Student: The target is Peptidase M4 from Oceanospirillales: MPYLVKTLLLSLVCFAVGANADPQDKVDPDSAAELVDKGLIVSLDQLLAQHSVLTRNRMLDLELEQSDGEFTYEIEVLHADGHVSEYEFDAVTGELLQEVFGE

The starting minibinder is: MSEEEKEKLLKKLVEKLRNVGEKEKDPEKALKKMIKALEEYIKELKDEQDIKYMKKIKKRFPMIFRLYLADGKQSIASFVEWFIKYFLGV

Structure prediction before any mutation:
């Protein structure tokens, strides 16, 4: 696979549509790891195992966020046809809550 | 910057990340070294869109790293290969 194609796709993805989370909604990395360790949220490995779309496509962004005590995984994916999706997953169950389509 | 130059830079980043995954067993030290490798890569980029994207990835990197390793079933080396494949597209 030529690196030129990968580099061009990388440049194009910088303009992909995504939910821009408020900084107060962000979970710091050590706190996120603790939540997984305590079994309060599913691990990233468990989430990937539940959702083949996350392993069939290139990942553009990944965040864990909190709002009013509810945790969500927010993941941007570049599909093979070039469109971008943003997925929101319930971090406690791993269930898909929302898909937002980008261009 | 030519596409050949971009390819050489990306290979250099990949090589540095793999070296950290092979040699570093301490997650804290590995994270610091990989972030430094990302910073060095970003400094050599010329395309503003590439720079913006990679700065975002660097900002997300501690979270991605911590979440990937959090269940205790994954190694730093496996994280590196996963990151290279799925985020860098190599």
């Amino acid at each position: 696979m030529p690196y030129l194609v990968k580099t061009l796709l990388l440049s194009l993805v910088c303009f992909a549509v995504g939910a821009n989370a408020d900084p107060q909604d962000k979970v710091d990395p050590d706190s996120a790891a603790e939540l997984v360790d305590k079994g309060l949220i599913v691990s990233l490995d468990q989430l990937l195992a539940q959702h083949s779309v996350l392993t069939r496509n290139r990942m553009l962004d990944l965040e864990l966020e909190q709002s009013d005590g509810e945790f969500t995984y927010e993941i941007e994916v570049l599909h093979a046809d070039g469109h971008v999706s943003e997925y929101e997953f319930d971090a406690v169950t791993g269930e898909l809550l929302q898909e937002v389509f980008g261009e | 910057m030519s596409e050949e130059e971009k390819e050489k830079l990306l290979k250099k980043l990949v090589e540095k990340l793999r070296n950290v995954g092979e040699k570093e067993k301490d997650p804290e030290k590995a994270l610091k070294k990989m972030i430094k490798a990302l910073e060095e890569y970003i400094k050599e980029l010329k395309d503003e869109q590439d720079i913006k994207y990679m700065k975002k990835i660097k900002k997300r990197f501690p979270m991605i790293f911590r979440l990937y390793l959090a269940d205790g079933k994954q190694s730093i080396a496996s994280f590196v290969e996963w990151f290279i494949k799925y985020f860098l597209g190599v």

All structures and binding outcomes here are computed rather than measured.

Is the binder improved by leucine in place of Asp71?

Tutor: It appears not; predicted binding worsens, so the starting design remains our template. In a binder loop, Asp71 hydrogen-bonds to target Ser43, though it lies near the like-charged Asp45. Leucine instead meets target Ala32, Leu44 and Tyr73, and the binder shifts, breaking its Lys56 salt bridge to target Asp61. The polar losses may outweigh the new contacts.

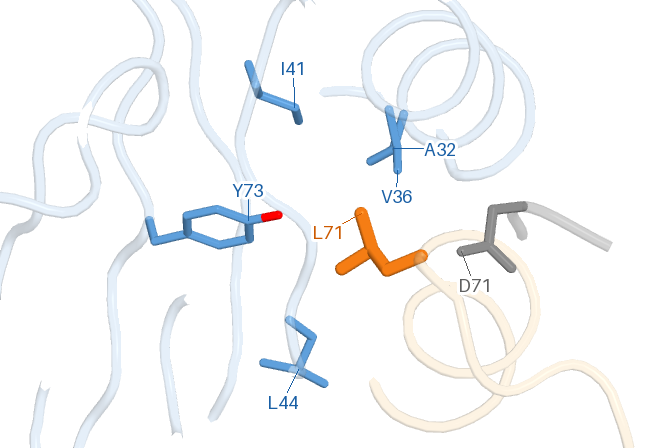
Leucine (orange) in place of Asp71 (gray), with target Ala32, Leu44 and Tyr73 in blue. In every panel, a dashed line is a polar contact in that particular model; the description keeps to bonds found in a majority of the models.

Student: Is arginine in place of Lys11 expected to raise or lower affinity?

Tutor: Neither is expected, and the template stays. At this position in the binder's first helix, neither side chain keeps steady contact with the target.

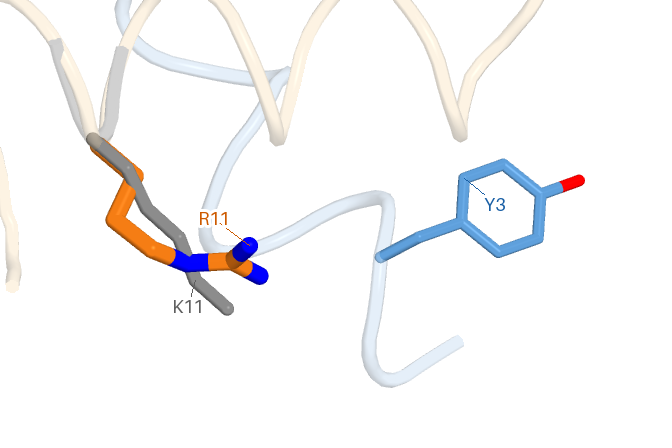
Arginine in place of Lys11, with target Tyr3.

Student: Would the mutant with leucine in place of Met63 bind less well than the template?

Tutor: No, it is predicted to bind better, and becomes the template. From the third helix, methionine touches target Val27, Pro29, Ala32 and Leu64. Leucine keeps Pro29 and settles against the target strand at Leu62 and Glu63. Its shorter, branched shape may fit that surface more snugly.

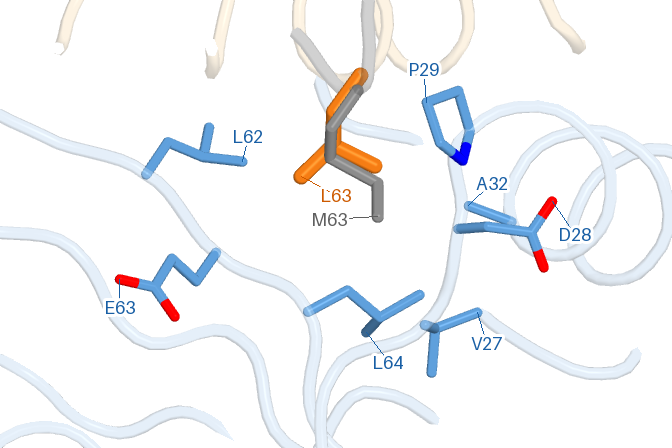
Leucine in place of Met63, with target Pro29, Leu62 and Glu63.

Student: Could tyrosine in place of Leu67 boost binding?

Tutor: No, predicted binding falls sharply. Leu67, on the third helix, nestles against target Ala32 and Tyr73. Tyrosine gives up Tyr73 and hydrogen-bonds to the target backbone at Val27 and Leu64, while the binder shifts and its Leu63 leaves target Leu62. The ring seems too bulky, despite its added contacts.

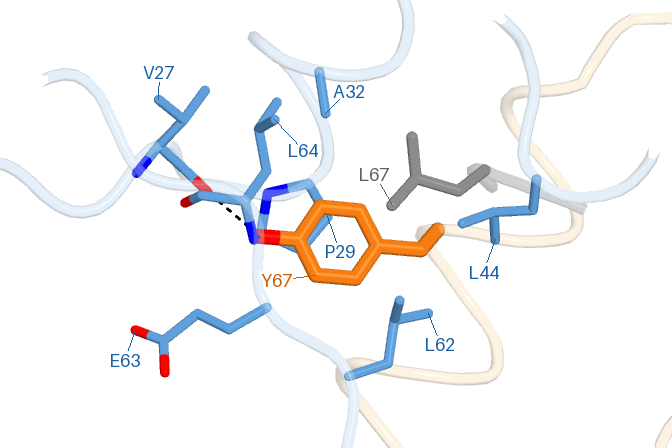
Tyrosine in place of Leu67, with target Val27, Ala32 and Leu64.

Student: Imagine the template with only arginine in place of Ala70. How would its affinity compare?

Tutor: It is predicted to be far lower. Ala70, late in the third helix, lies against a target helix at Ala33 and Val36. With arginine, no reliable bound arrangement emerges, suggesting that this close, nonpolar fit cannot take a long, charged side chain.

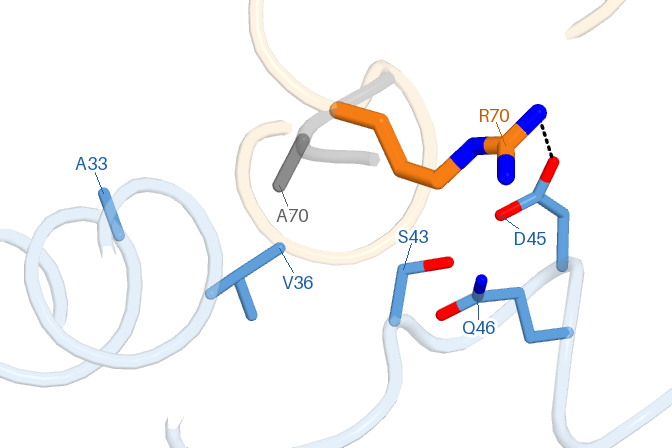
Arginine in place of Ala70, with target Ala33 and Val36.

Student: Is the binder improved by isoleucine in place of Arg60?

Tutor: It appears not; modelled binding weakens. Arg60 reaches from the third helix to form salt bridges with target Asp61 and Glu63. Isoleucine touches target Asp61 and Leu62 but cannot pair with the acids, which probably explains the loss.

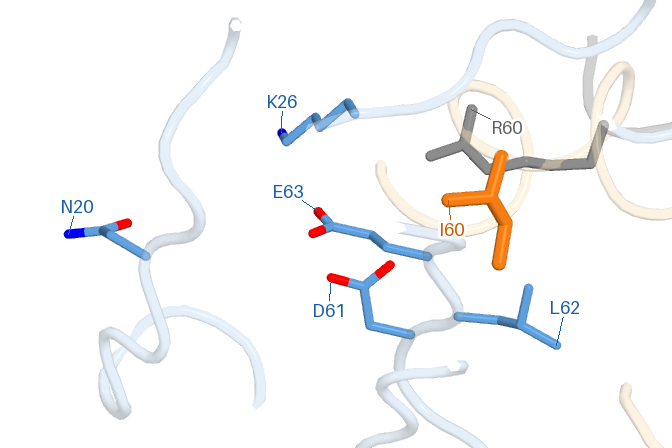
Isoleucine in place of Arg60, with target Asp61, Leu62 and Glu63.

Student: Should we expect lysine in place of Ile64 to enhance or reduce affinity?

Tutor: A large reduction is expected. Ile64, on the third helix, rests against target Leu62, whereas the mutant cannot be placed on the target with confidence. Burying a charge against that hydrophobic side chain is probably costly.

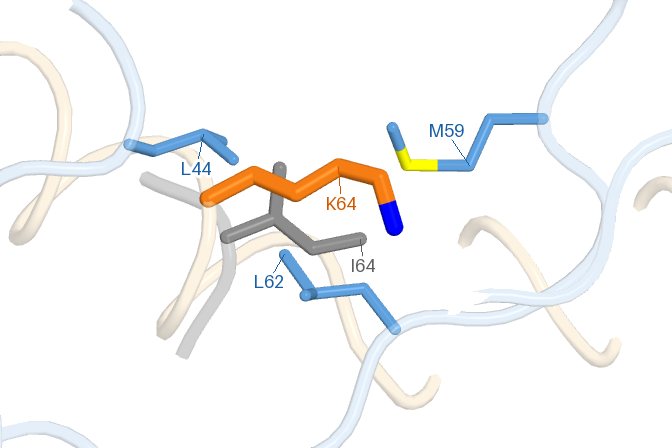
Lysine in place of Ile64, with target Leu44, Met59 and Leu62.

Student: Would phenylalanine in place of Leu67 weaken binding?

Tutor: Yes, greatly, by prediction. Leucine's fit against target Ala32 and Tyr73 gives way to an uncertain docking. Since phenylalanine lacks tyrosine's hydroxyl, the aromatic ring looks like their shared problem.

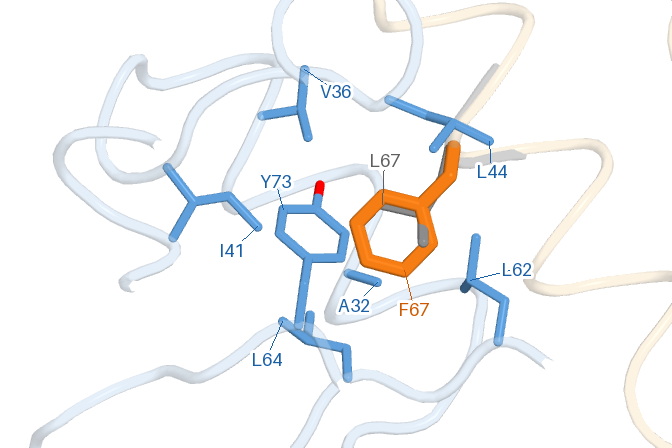
Phenylalanine in place of Leu67, overlaid on the template's pose, with target Ala32 and Tyr73.

Student: Could arginine in place of Ile64 strengthen binding?

Tutor: No, it is computed to weaken binding severely, with no convincing complex. As with lysine, a long, charged side chain seems a poor substitute for isoleucine against target Leu62.

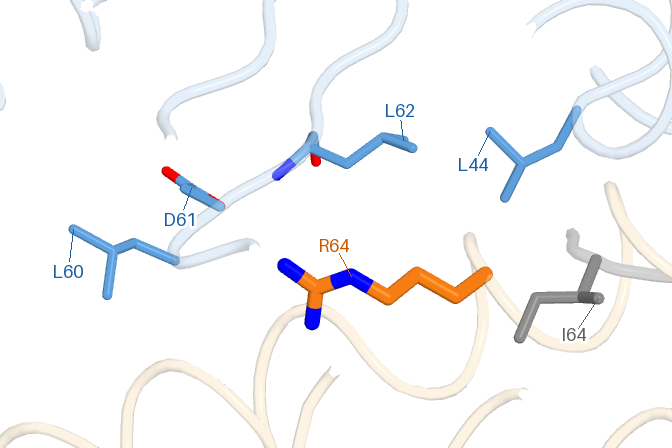
Arginine in place of Ile64, with target Leu44, Asp61 and Leu62.

Student: Suppose the only substitution is glutamate in place of Arg60. How does affinity compare?

Tutor: Predicted affinity is far lower than the template's. The salt bridges to target Asp61 and Glu63 vanish, and a negative charge now faces those acids. Repulsion would explain why this costs more than neutral isoleucine.

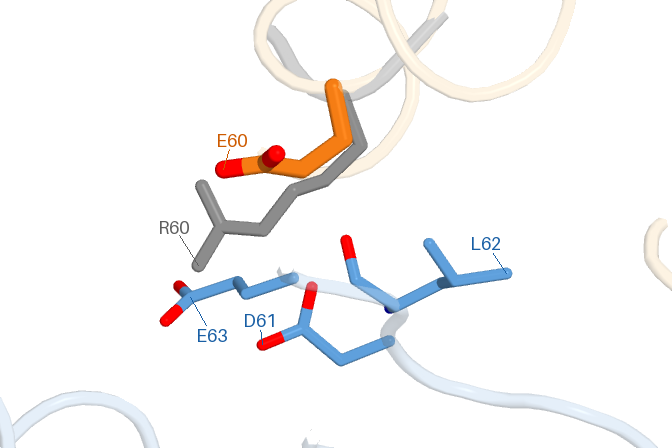
Glutamate in place of Arg60, with the template overlaid and target Asp61 and Glu63.

Student: Is the binder improved by glutamine in place of Phe87?

Tutor: It appears not; predicted binding is much worse. At this fourth-helix position, both residues touch target Met59 and hydrogen-bond through their backbone to target Arg58, so local contacts explain little. Elsewhere, binder Tyr53 loses its packing against target Leu60, as does binder Trp82 against target Leu44. The ring may brace the surrounding interface.

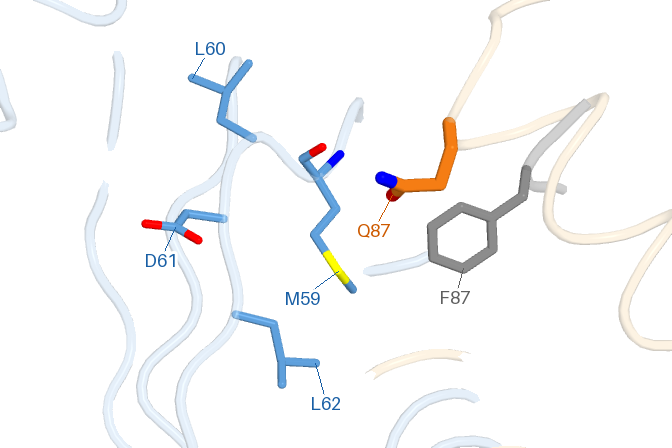
Glutamine in place of Phe87, with target Met59 and Leu60.

Student: Is glutamine in place of Tyr53 expected to enhance or reduce affinity?

Tutor: It is expected to enhance it greatly, and this mutant becomes the template. In the outgoing template, this third-helix tyrosine simply leans on target Leu60. Glutamine keeps that contact and hydrogen-bonds to Leu60's backbone. Binder Leu67 also gains target Leu44, and binder Tyr86 packs against target Met59, although some contacts elsewhere disappear. A slimmer residue may let the binder seat better.

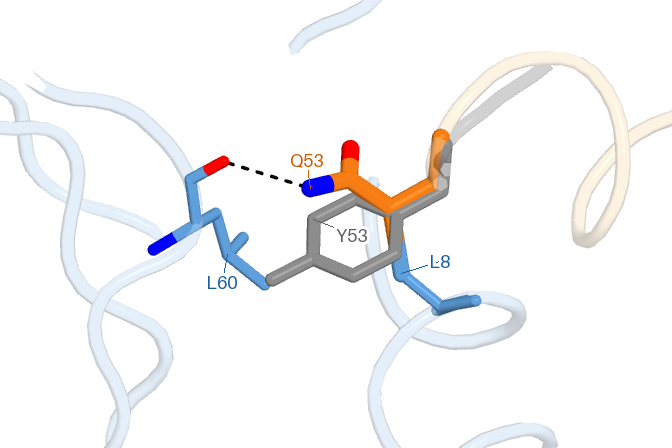
Glutamine in place of Tyr53, with the earlier binder overlaid and target Leu8 and Leu60.

Student: Would the mutant with alanine in place of Arg66 bind less well?

Tutor: No, it is predicted to bind about as well, so the template stays. Alanine keeps this third-helix contact with target Pro29 but loses the salt bridge to target Asp30, which apparently contributes little.

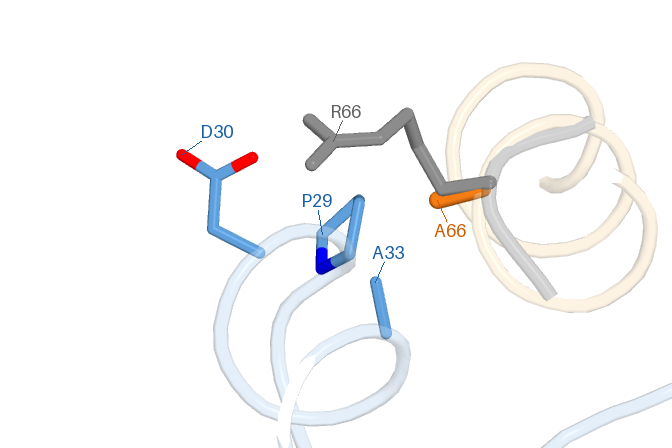
Alanine in place of Arg66, with target Pro29 and Asp30.

Student: Could valine in place of Met54 boost binding?

Tutor: No, modelled binding stays level. Although this position is on the third helix, neither residue makes lasting contact with the target.

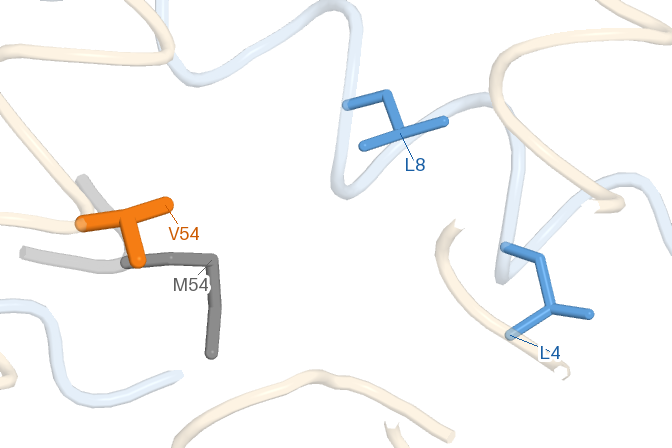
Valine in place of Met54, with target Leu4 and Leu8.

Student: Picture the template with isoleucine in place of Gln53. How would affinity compare?

Tutor: Predicted affinity is comparable, and glutamine stays. Isoleucine only grazes target Arg58 and Leu60 and loses the backbone hydrogen bond, while binder Gln74 gains a bond to target Asp45. Either that compensates, or glutamine's advantage comes mostly from shedding tyrosine's bulk.

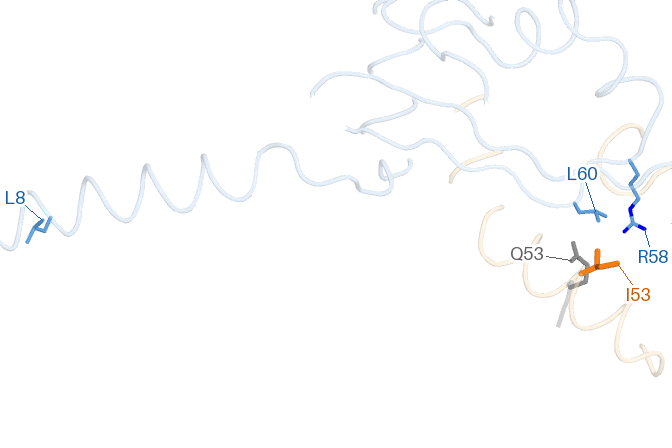
Isoleucine in place of Gln53, with target Arg58 and Leu60.

Student: Does lysine in place of Phe87 improve the binder?

Tutor: It appears not; computed binding drops steeply. Phenylalanine lies against target Met59 and Leu62 in this template, while the mutant finds no dependable placement. Together with the glutamine result there, this suggests a need for hydrophobic bulk.

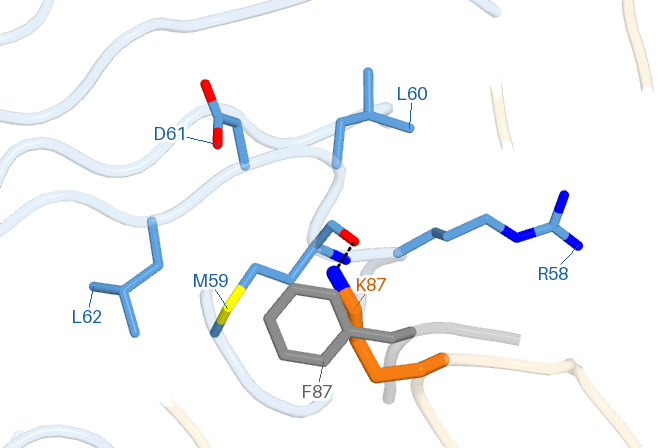
Lysine in place of Phe87, with target Met59 and Leu62.

Student: Should methionine in place of Glu3 raise or lower affinity?

Tutor: It is expected to do neither. This position is early in the first helix, where neither residue consistently engages the target.

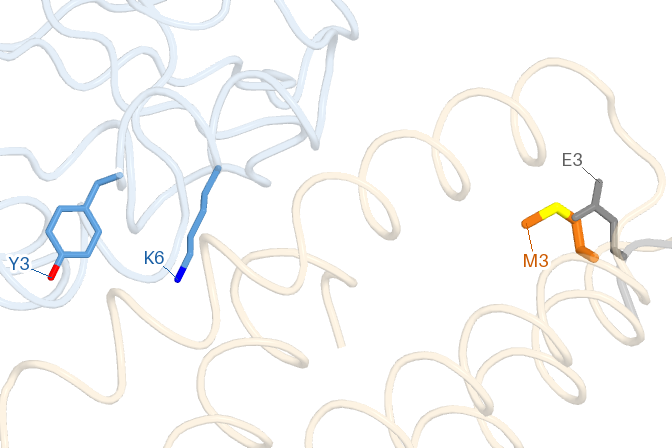
Methionine in place of Glu3, with target Tyr3 and Lys6.

Student: Would the mutant with methionine in place of Trp82 bind less well than the template?

Tutor: No, it is predicted to bind better, and becomes the template. From the fourth helix, tryptophan touches target Leu44, Leu48 and Met59; methionine keeps only Leu48. The binder shifts, its Leu67 trades packing against target Leu44 for a hydrogen bond between their backbones, and its Tyr68 meets target Leu44 and Asp45. The smaller, flexible side chain may make room for this arrangement.

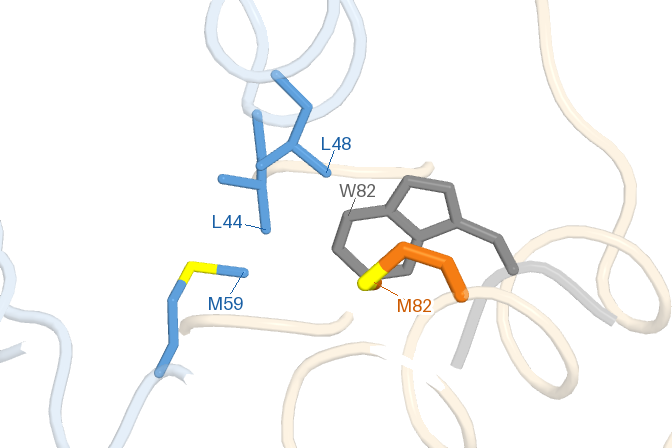
Methionine in place of Trp82, with target Leu44, Leu48 and Met59.

Student: Which design comes out best overall?

Tutor: The one with leucine in place of Met63, glutamine in place of Tyr53 and methionine in place of Trp82. Its interface is confidently modelled, and it is predicted to bind far better than the start.

Its sequence is: MSEEEKEKLLKKLVEKLRNVGEKEKDPEKALKKMIKALEEYIKELKDEQDIKQMKKIKKRFPLIFRLYLADGKQSIASFVEMFIKYFLGV

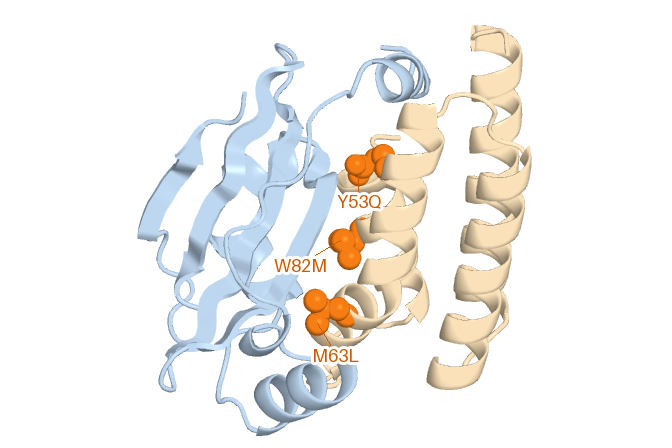
The final complex, with the target pale blue, the binder pale orange and the substituted side chains as orange spheres.

Student: What does this target want from a binder?

Tutor: The predictions favor an interface carried by the binder's third and fourth helices, covering the target strand from Arg58 to Glu63 and the neighboring helices. On the binder, they favor branched hydrophobic residues at 63, 64 and 67, a small alanine at 70, phenylalanine at 87, and a positive charge at 60 facing target Asp61 and Glu63. They prefer glutamine or isoleucine to tyrosine at 53, methionine to tryptophan at 82, and aspartate to leucine at 71.

They disfavor aromatic rings at 67, long positive side chains at 64 and 70, polar residues at 87, and removing or reversing the charge at 60. The substitutions tried at 3, 11, 54 and 66 make little predicted difference.